The starting design was an 86-residue minibinder that laid two helices against a mostly helical surface of an ArsR family transcriptional regulator from Desulfovibrio vulgaris.

Target sequence: MDTTTQHIEKQAQLFKALGHPSRLRMVHFLKGGARCVCELQELIGSDMSTVSRHLSVLKNAKIVKDEKKGTNVYYSLALPCLSAFLECTYDTPFRRKCCVESMGIANGNQEVEG

Starting binder sequence: HMSPKERRLERNLEKLDRMVERFNAKAAKHVARSERLDAELKATGGDPAVAKAIDDEEEAFGLVLLAFYLAMTALPQKMKEDAKKN

Co-folded model of the target and the binder:
């Protein structure tokens, strides 16, 4: 199996972890910073066993990480580029700006200035 | 009065927007199916057939996300190459 095929298979497993609306909602909520499990439960409206299962799926995929703070467990995004990718699906000005910047137009113009 | 280069960029950005719109339509159908399956799983007390359908739905949409991600990462390079043709 070549390196490109291995990367695609890893990406497929990553995106399967995002393949549930509740897990996508959690990731969106975590864009604003670390949240305790109780906040994530309130967001989703599911029982704690269901929330814990979703968080395990995200943690095993290395999308989130956890940290104990006293008696509470907090979750945060472990994959910072995911936030920008998700924003491109709903913010047209942001999406177009990101695409133009990836073409190198803004960076190339800045580097040529001199 | 847009230049030919500006018209080509705008057409390509419109293609980007349409690609995202098609993805969002798929995402909306996925949300509806997932919510229906989640409700059925609860109503049946965890029927294994419903649990399997949920897993299949997650896998199928994960592939949609992957295809969309790959298209999104390839598009700026293609637009850059198109810009060079004039």
């Amino acid at each position: 199996m070549d390196t490109t095929t291995q990367h695609i298979e890893k990406q497929a497993q990553l995106f399967k972890a995002l393949g549930h609306p509740s897990r996508l909602r959690m990731v969106h909520f975590l864009k604003g910073g670390a949240r305790c499990v109780c906040e994530l439960q309130e967001l989703i409206g599911s029982d704690m066993s269901t929330v814990s299962r979703h968080l395990s799926v995200l943690k095993n995929a290395k999308i989130v990480k956890d940290e104990k703070k006293g008696t509470n467990v907090y979750y945060s995004l472990a994959l910072p580029c995911l936030s920008a990718f998700l924003e491109c699906t709903y913010d047209t000005p942001f999406r177009r700006k990101c695409c133009v910047e990836s073409m190198g137009i803004a960076n190339g113009n800045q580097e040529v200035e001199g | 009065h847009m230049s030919p280069k500006e018209r080509r960029l705008e057409r390509n950005l419109e293609k980007l927007d349409r690609m995202v719109e098609r993805f969002n339509a798929k995402a909306a159908k996925h949300v509806a199916r997932s919510e229906r399956l989640d409700a059925e799983l609860k109503a049946t007390g965890g029927d294994p057939a419903v649990a399997k359908a949920i897993d299949d739905e997650e896998e199928a949409f994960g592939l949609v996300l992957l295809a969309f991600y790959l298209a999104m990462t390839a598009l700026p390079q293609k637009m850059k190459e198109d810009a060079k043709k004039n």

On binder helix 1, L13, L16 and V20 rested against the target stretch from T89 to V100, while D17 paired with target R95 and R96. On helix 2, L65, L66, F68 and Y69 covered the patch around target F15 and F85, and D55 and E58 paired with target K16 and R23, respectively. All structures and binding effects here are computed estimates that experiments would have to confirm. Residues belong to the binder unless marked as the target's.

The first mutant, V20E with L63R, was predicted to destabilize the complex and was dropped. V20 had sat against target T89 and R95, whereas L63 had no consistent partner. Burying a charge at position 20 may have been costly, but no reliable pose emerged to show this.

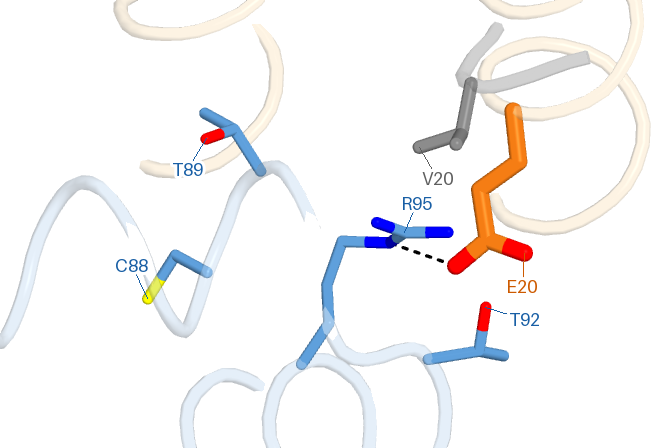
V20E near target C88, T89, T92 and R95, with the old side chain gray, the new one orange and target residues blue. Only one of the repeated predictions is pictured each time, with dashes for its possible hydrogen bonds; the text goes by what most predictions agree on, which may be fewer bonds.

D17H with K80G was predicted to destabilize the complex severely. D17 had bridged target R95 and R96, and K80 had leaned on target M103. The new pose was uncertain, but histidine lacks the negative charge that suits arginines, and glycine tends to loosen a helix.

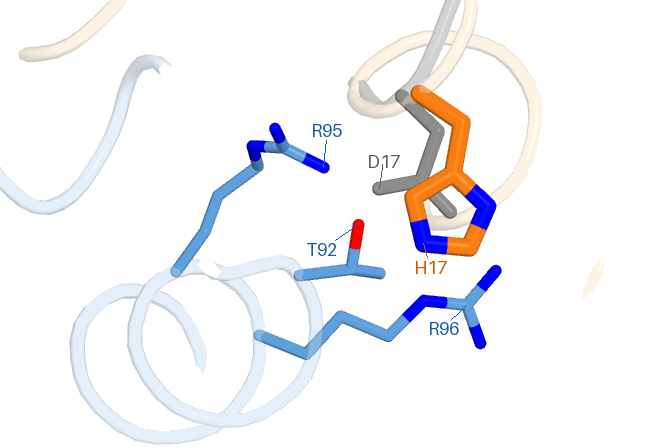
D17H laid onto the earlier design's pose, beside target T92, R95 and R96.

For E58D with L63V, the prediction was a large destabilization, with no dependable pose. E58 had lain across target G19 and H20 to reach R23. Aspartate keeps the charge but is one carbon shorter, so reach may have mattered, although valine could also have weakened helix 2.

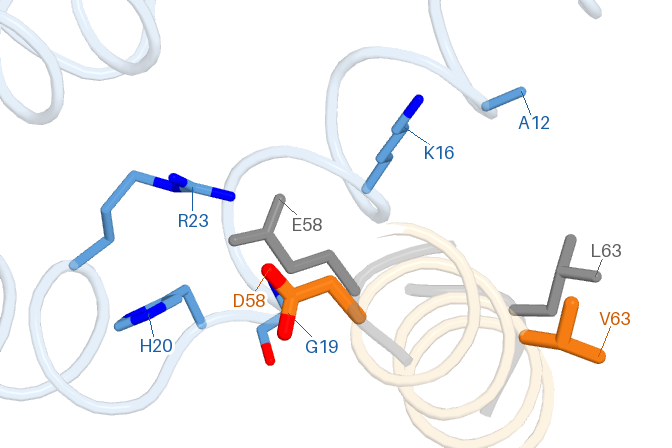
E58D and L63V with target A12, K16, G19, H20 and R23.

Combining V31S and S34E was predicted to destabilize the complex. Both helix 1 positions touched target P21 before and after, so the contacts did not explain the loss. Possibly the more polar pair suited the nonpolar proline ring less well.

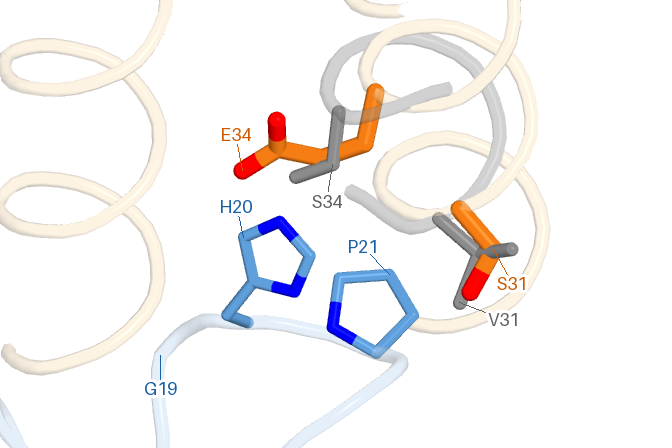
V31S and S34E beside target G19, H20 and P21.

E10Y with E35D came out as destabilizing in the prediction. The salt bridges from E10 to target R96 and from E35 to target R25 both disappeared, with Y10 only grazing its arginine. P76 also lost contact with target C99.

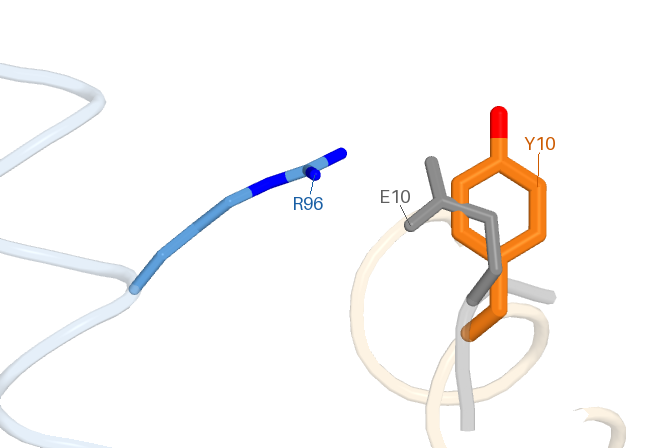
E10Y next to target R96.

E10D with E35D left the predicted stability about unchanged and was not kept. The same salt bridges were lost, suggesting that they contributed little. This mutant differed from the previous one only at position 10, where aspartate was therefore better tolerated than tyrosine, perhaps through loose attraction to target R96.

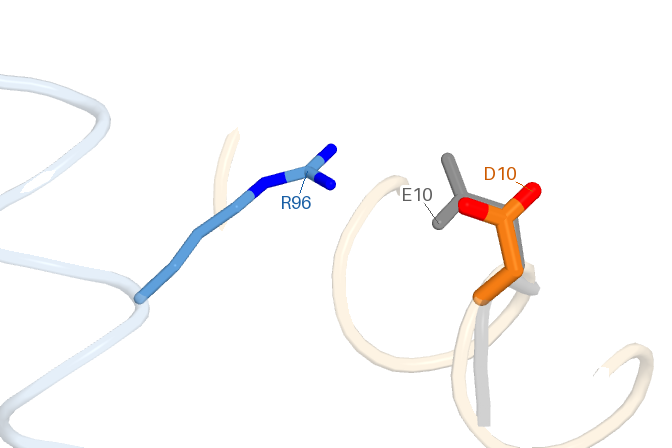
E10D next to target R96.

The mutant carrying L13D and P76F was predicted to destabilize the complex. L13 had nestled against target R96 and V100, and P76 against target C99 and S102. A charge in place of leucine could have spoiled a nonpolar contact, but the pose was unresolved and the edits could not be separated.

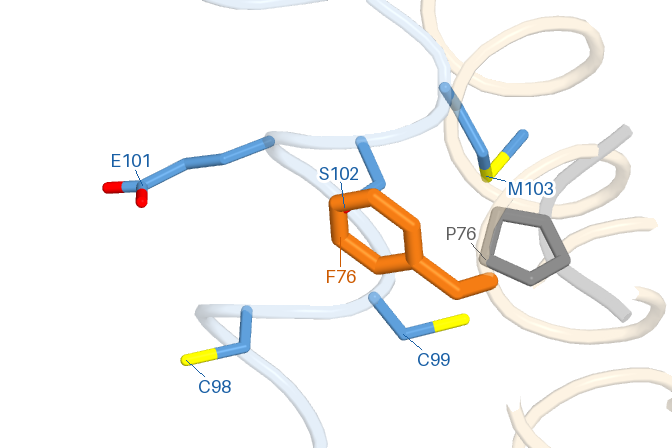
P76F laid onto the earlier design's pose, near target C98, C99, S102 and M103.

Predicted stability fell with D17E and K80N, leaving the starting design as the best design so far. E17 kept the salt bridge to target R95 but lost the one to R96. N80 merely brushed target S102 through G104, and P76 parted from target C99. The longer acid may have fitted less well between the arginines.

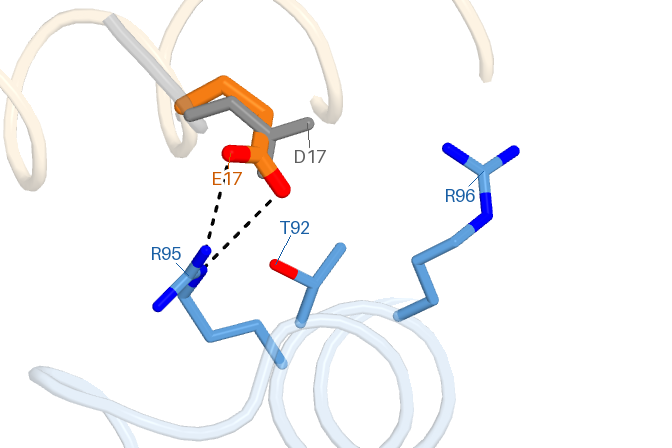
D17E with target T92, R95 and R96.

F61L with L65Y was predicted to stabilize the complex and became the best design so far. On helix 2, L61 settled against target G19, which F61 had only skimmed. Y65 kept the contact with target F15 and exchanged target L18 for L24. The smaller residue at 61 and the larger ring at 65 may have fitted this surface better together, outweighing the loss of H30's contacts with target G19 and P21.

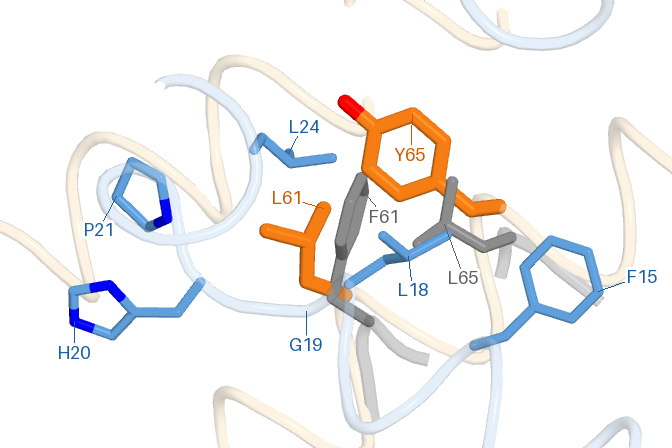
F61L and L65Y among target F15, L18, G19 and L24.

On that background, the reversion L61F together with P76H was predicted to destabilize the complex greatly. No trustworthy pose was found. Undoing leucine's fit against target G19 could have hurt, as could placing a polar ring where P76 had met target C99 and S102.

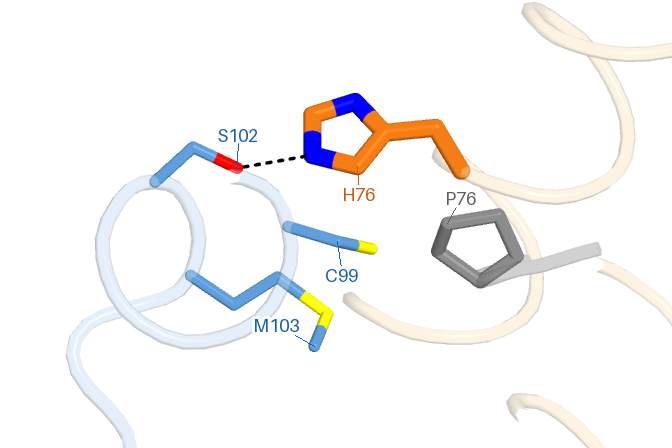
P76H near target C99, S102 and M103.

D17E with E58T brought a steep predicted destabilization and no clear pose. The edits altered the partners of target R95 and R96 at one site and target R23 at another. Threonine has neither glutamate's charge nor its length, so the bridge to target R23 was presumably lost.

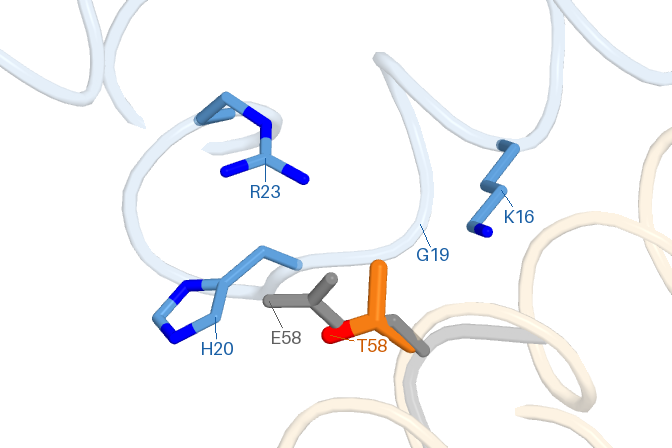
E58T with target K16, G19, H20 and R23.

Pairing E10D with D38F was predicted to destabilize the complex strongly, and the binder could not be placed reliably. D38 had hydrogen-bonded to target H20, a loop residue, which a phenyl ring cannot do. Since E10D had been tolerated earlier, D38F was the likelier cause, though it was not tested alone.

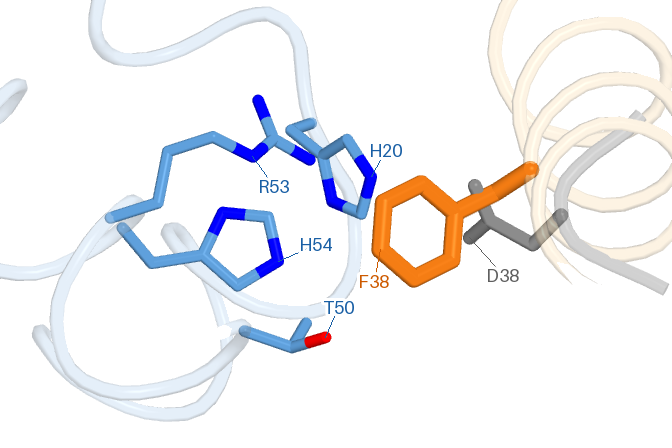
D38F near target H20, T50, R53 and H54.

With L16S and N24H, the complex was predicted to be less stable. S16 hydrogen-bonded to target R95, replacing leucine's packing against target R95 and C99. H24 kept the bond to the backbone of target T89 and added contact with target Y90. However, the binder shifted, separating L9 from target M103 and L13 from target C99 and V100. The new contacts apparently did not repay the lost nonpolar packing.

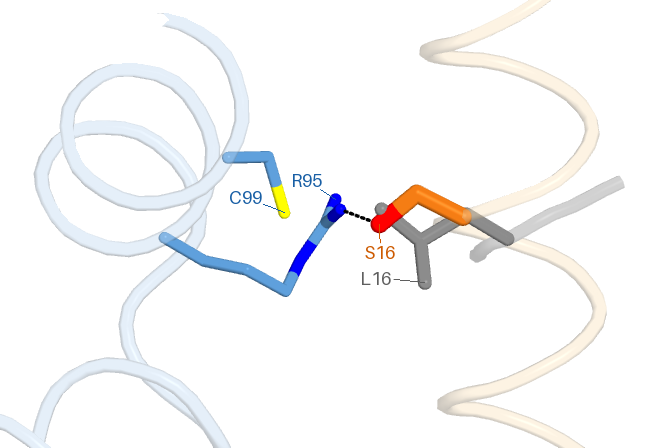
L16S beside target R95 and C99.

L13F with V20I made little difference to predicted stability and was set aside. F13 still met target R96, C99 and V100, and I20 still met target T89 and R95, while L16 lost target C99. This face of helix 1 seemed to accept larger nonpolar residues without benefiting.

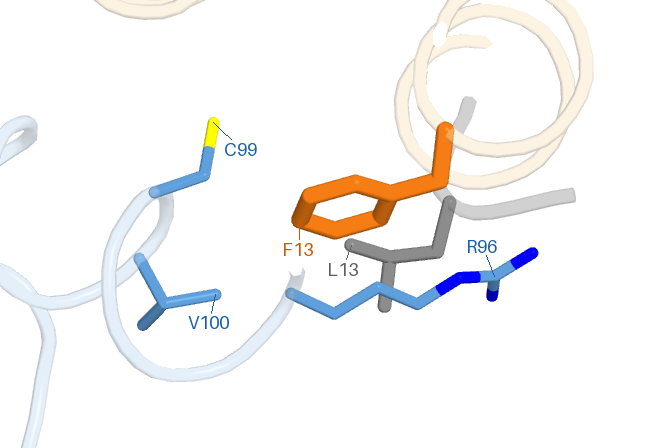
L13F against target R96, C99 and V100.

A large predicted destabilization followed from S34W with E58Q, whose pose remained uncertain. Glutamine is close to glutamate in size but cannot form a salt bridge with target R23, which hinted that charge mattered at 58. Tryptophan might also have crowded target P21, where the small S34 had sat.

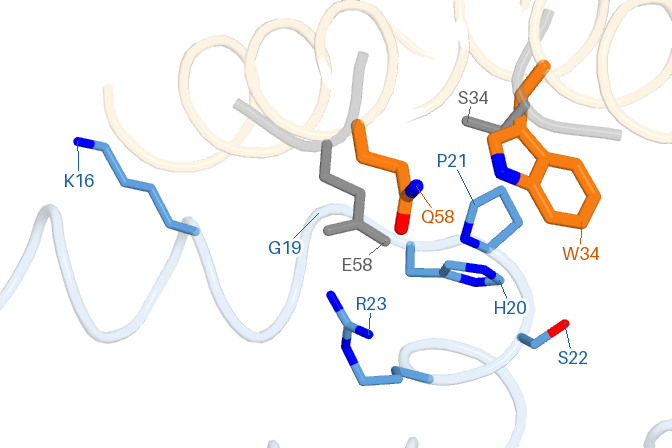
S34W and E58Q with target G19, H20, P21 and R23.

V20A with E59S was predicted to stabilize the complex, and both edits joined the best design so far. A20 touched target R95 but no longer T89, and S59 stayed against target K16. Elsewhere, E58 gained contact with target K16 and Y65 with target F85, while M79 lost target C99. Smaller side chains may have let the helices seat more closely, though neither edit could be credited alone.

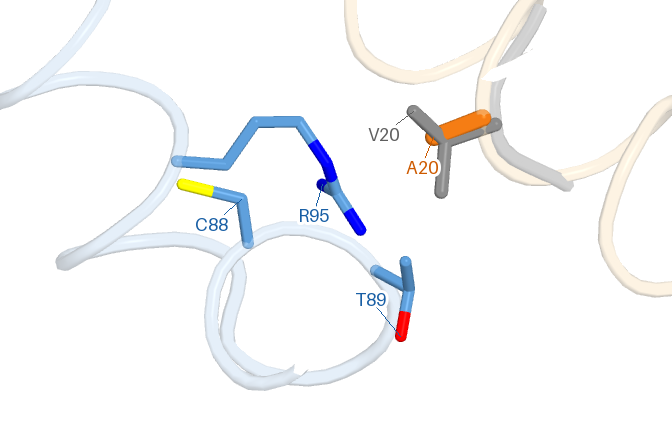
V20A near target C88, T89 and R95.

The mutant with V31I and P76F was predicted to stabilize the complex and was carried forward. I31 stayed on target P21, and F76 lay against target C98 and C99, where proline had met target C99 and S102. F23 gained target T89, Y65 gained target L86, and M72 moved from target R95 to F85, while L13 lost target V100. Replacing proline may have regularized helix 2 while adding nonpolar surface. The earlier loss with P76F thus probably reflected L13D or the different background.

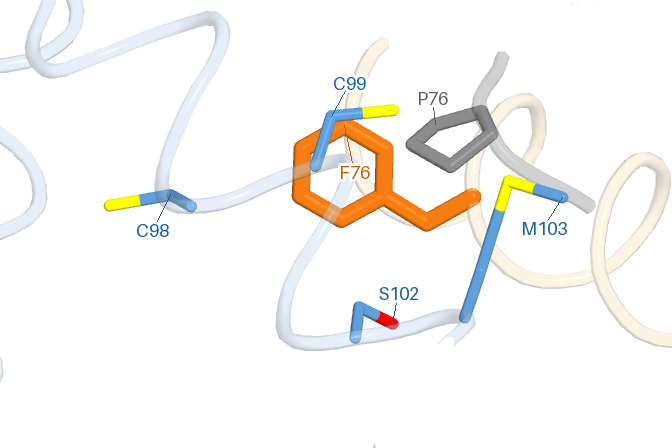
P76F with target C98, C99, S102 and M103.

L70V with M79L was predicted neither to stabilize nor to destabilize the complex appreciably, and was not adopted. V70 gave up a faint contact with target Q11. L79 kept target M103 but not C99, and A83 also reached target M103, so these small changes may have cancelled.

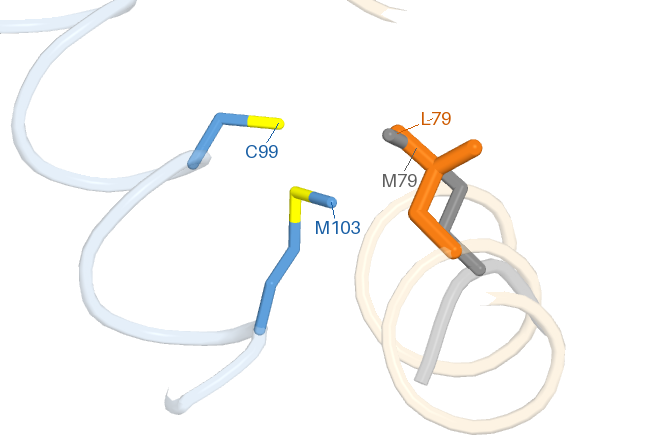
M79L beside target C99 and M103.

E35L with E58Y was predicted to destabilize the complex sharply. Position 35 hardly touched target P21 either way. Y58 hydrogen-bonded to target H20 and lay against target H20 and P21, but the salt bridge to target R23 was gone. So were D38's bond to target H20 and the polar links from D55 and S59 to target K16, suggesting that the ring had disrupted a wider network.

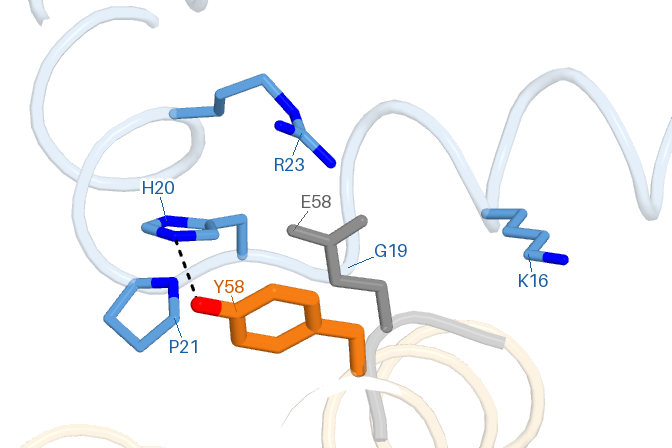
E58Y among target K16, G19, H20, P21 and R23.

The best design overall carried V20A, V31I, E59S, F61L, L65Y and P76F. It was predicted to form a far more stable complex than the starting design, with a confidently modelled interface.

Final binder sequence: HMSPKERRLERNLEKLDRMAERFNAKAAKHIARSERLDAELKATGGDPAVAKAIDDEESALGLVYLAFYLAMTALFQKMKEDAKKN

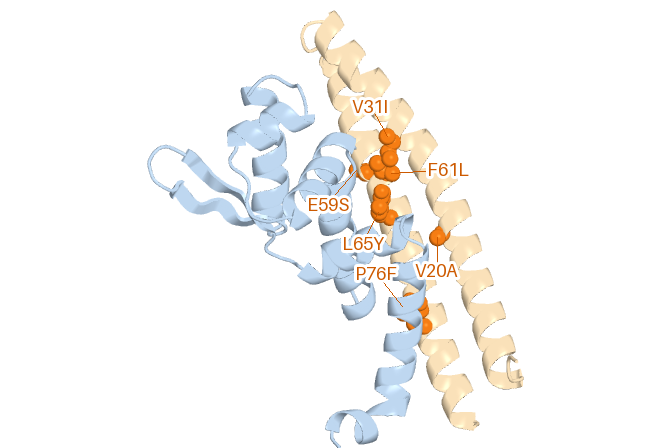
The whole final complex, with the target pale blue, the binder pale orange and side chains that differ from the start as orange spheres.

Against this target, the predictions favored acids of the right length facing its basic residues: glutamate at 58 for target R23, supported by D55 at target K16 and D38 at target H20, and aspartate at 17 for target R95 and R96. Every mutant that altered 17, 38 or 58 fared worse, though always alongside a second edit. The salt bridges from 10 and 35 appeared dispensable.

Alongside these polar sites, the favored design placed Y65, L66, F68 and Y69 over the target's F15 and F85 patch, and nonpolar residues at 13, 16 and 76 around target C99. It combined leucine at 61 and isoleucine at 31, over target G19 and P21, with small side chains at 20, 34 and 59. Within the limits of paired edits, the predictions argued against shortening or neutralizing E58, putting polar or charged residues at 13, 16, 20 or 31, and adding bulky rings at 10, 34 or 38.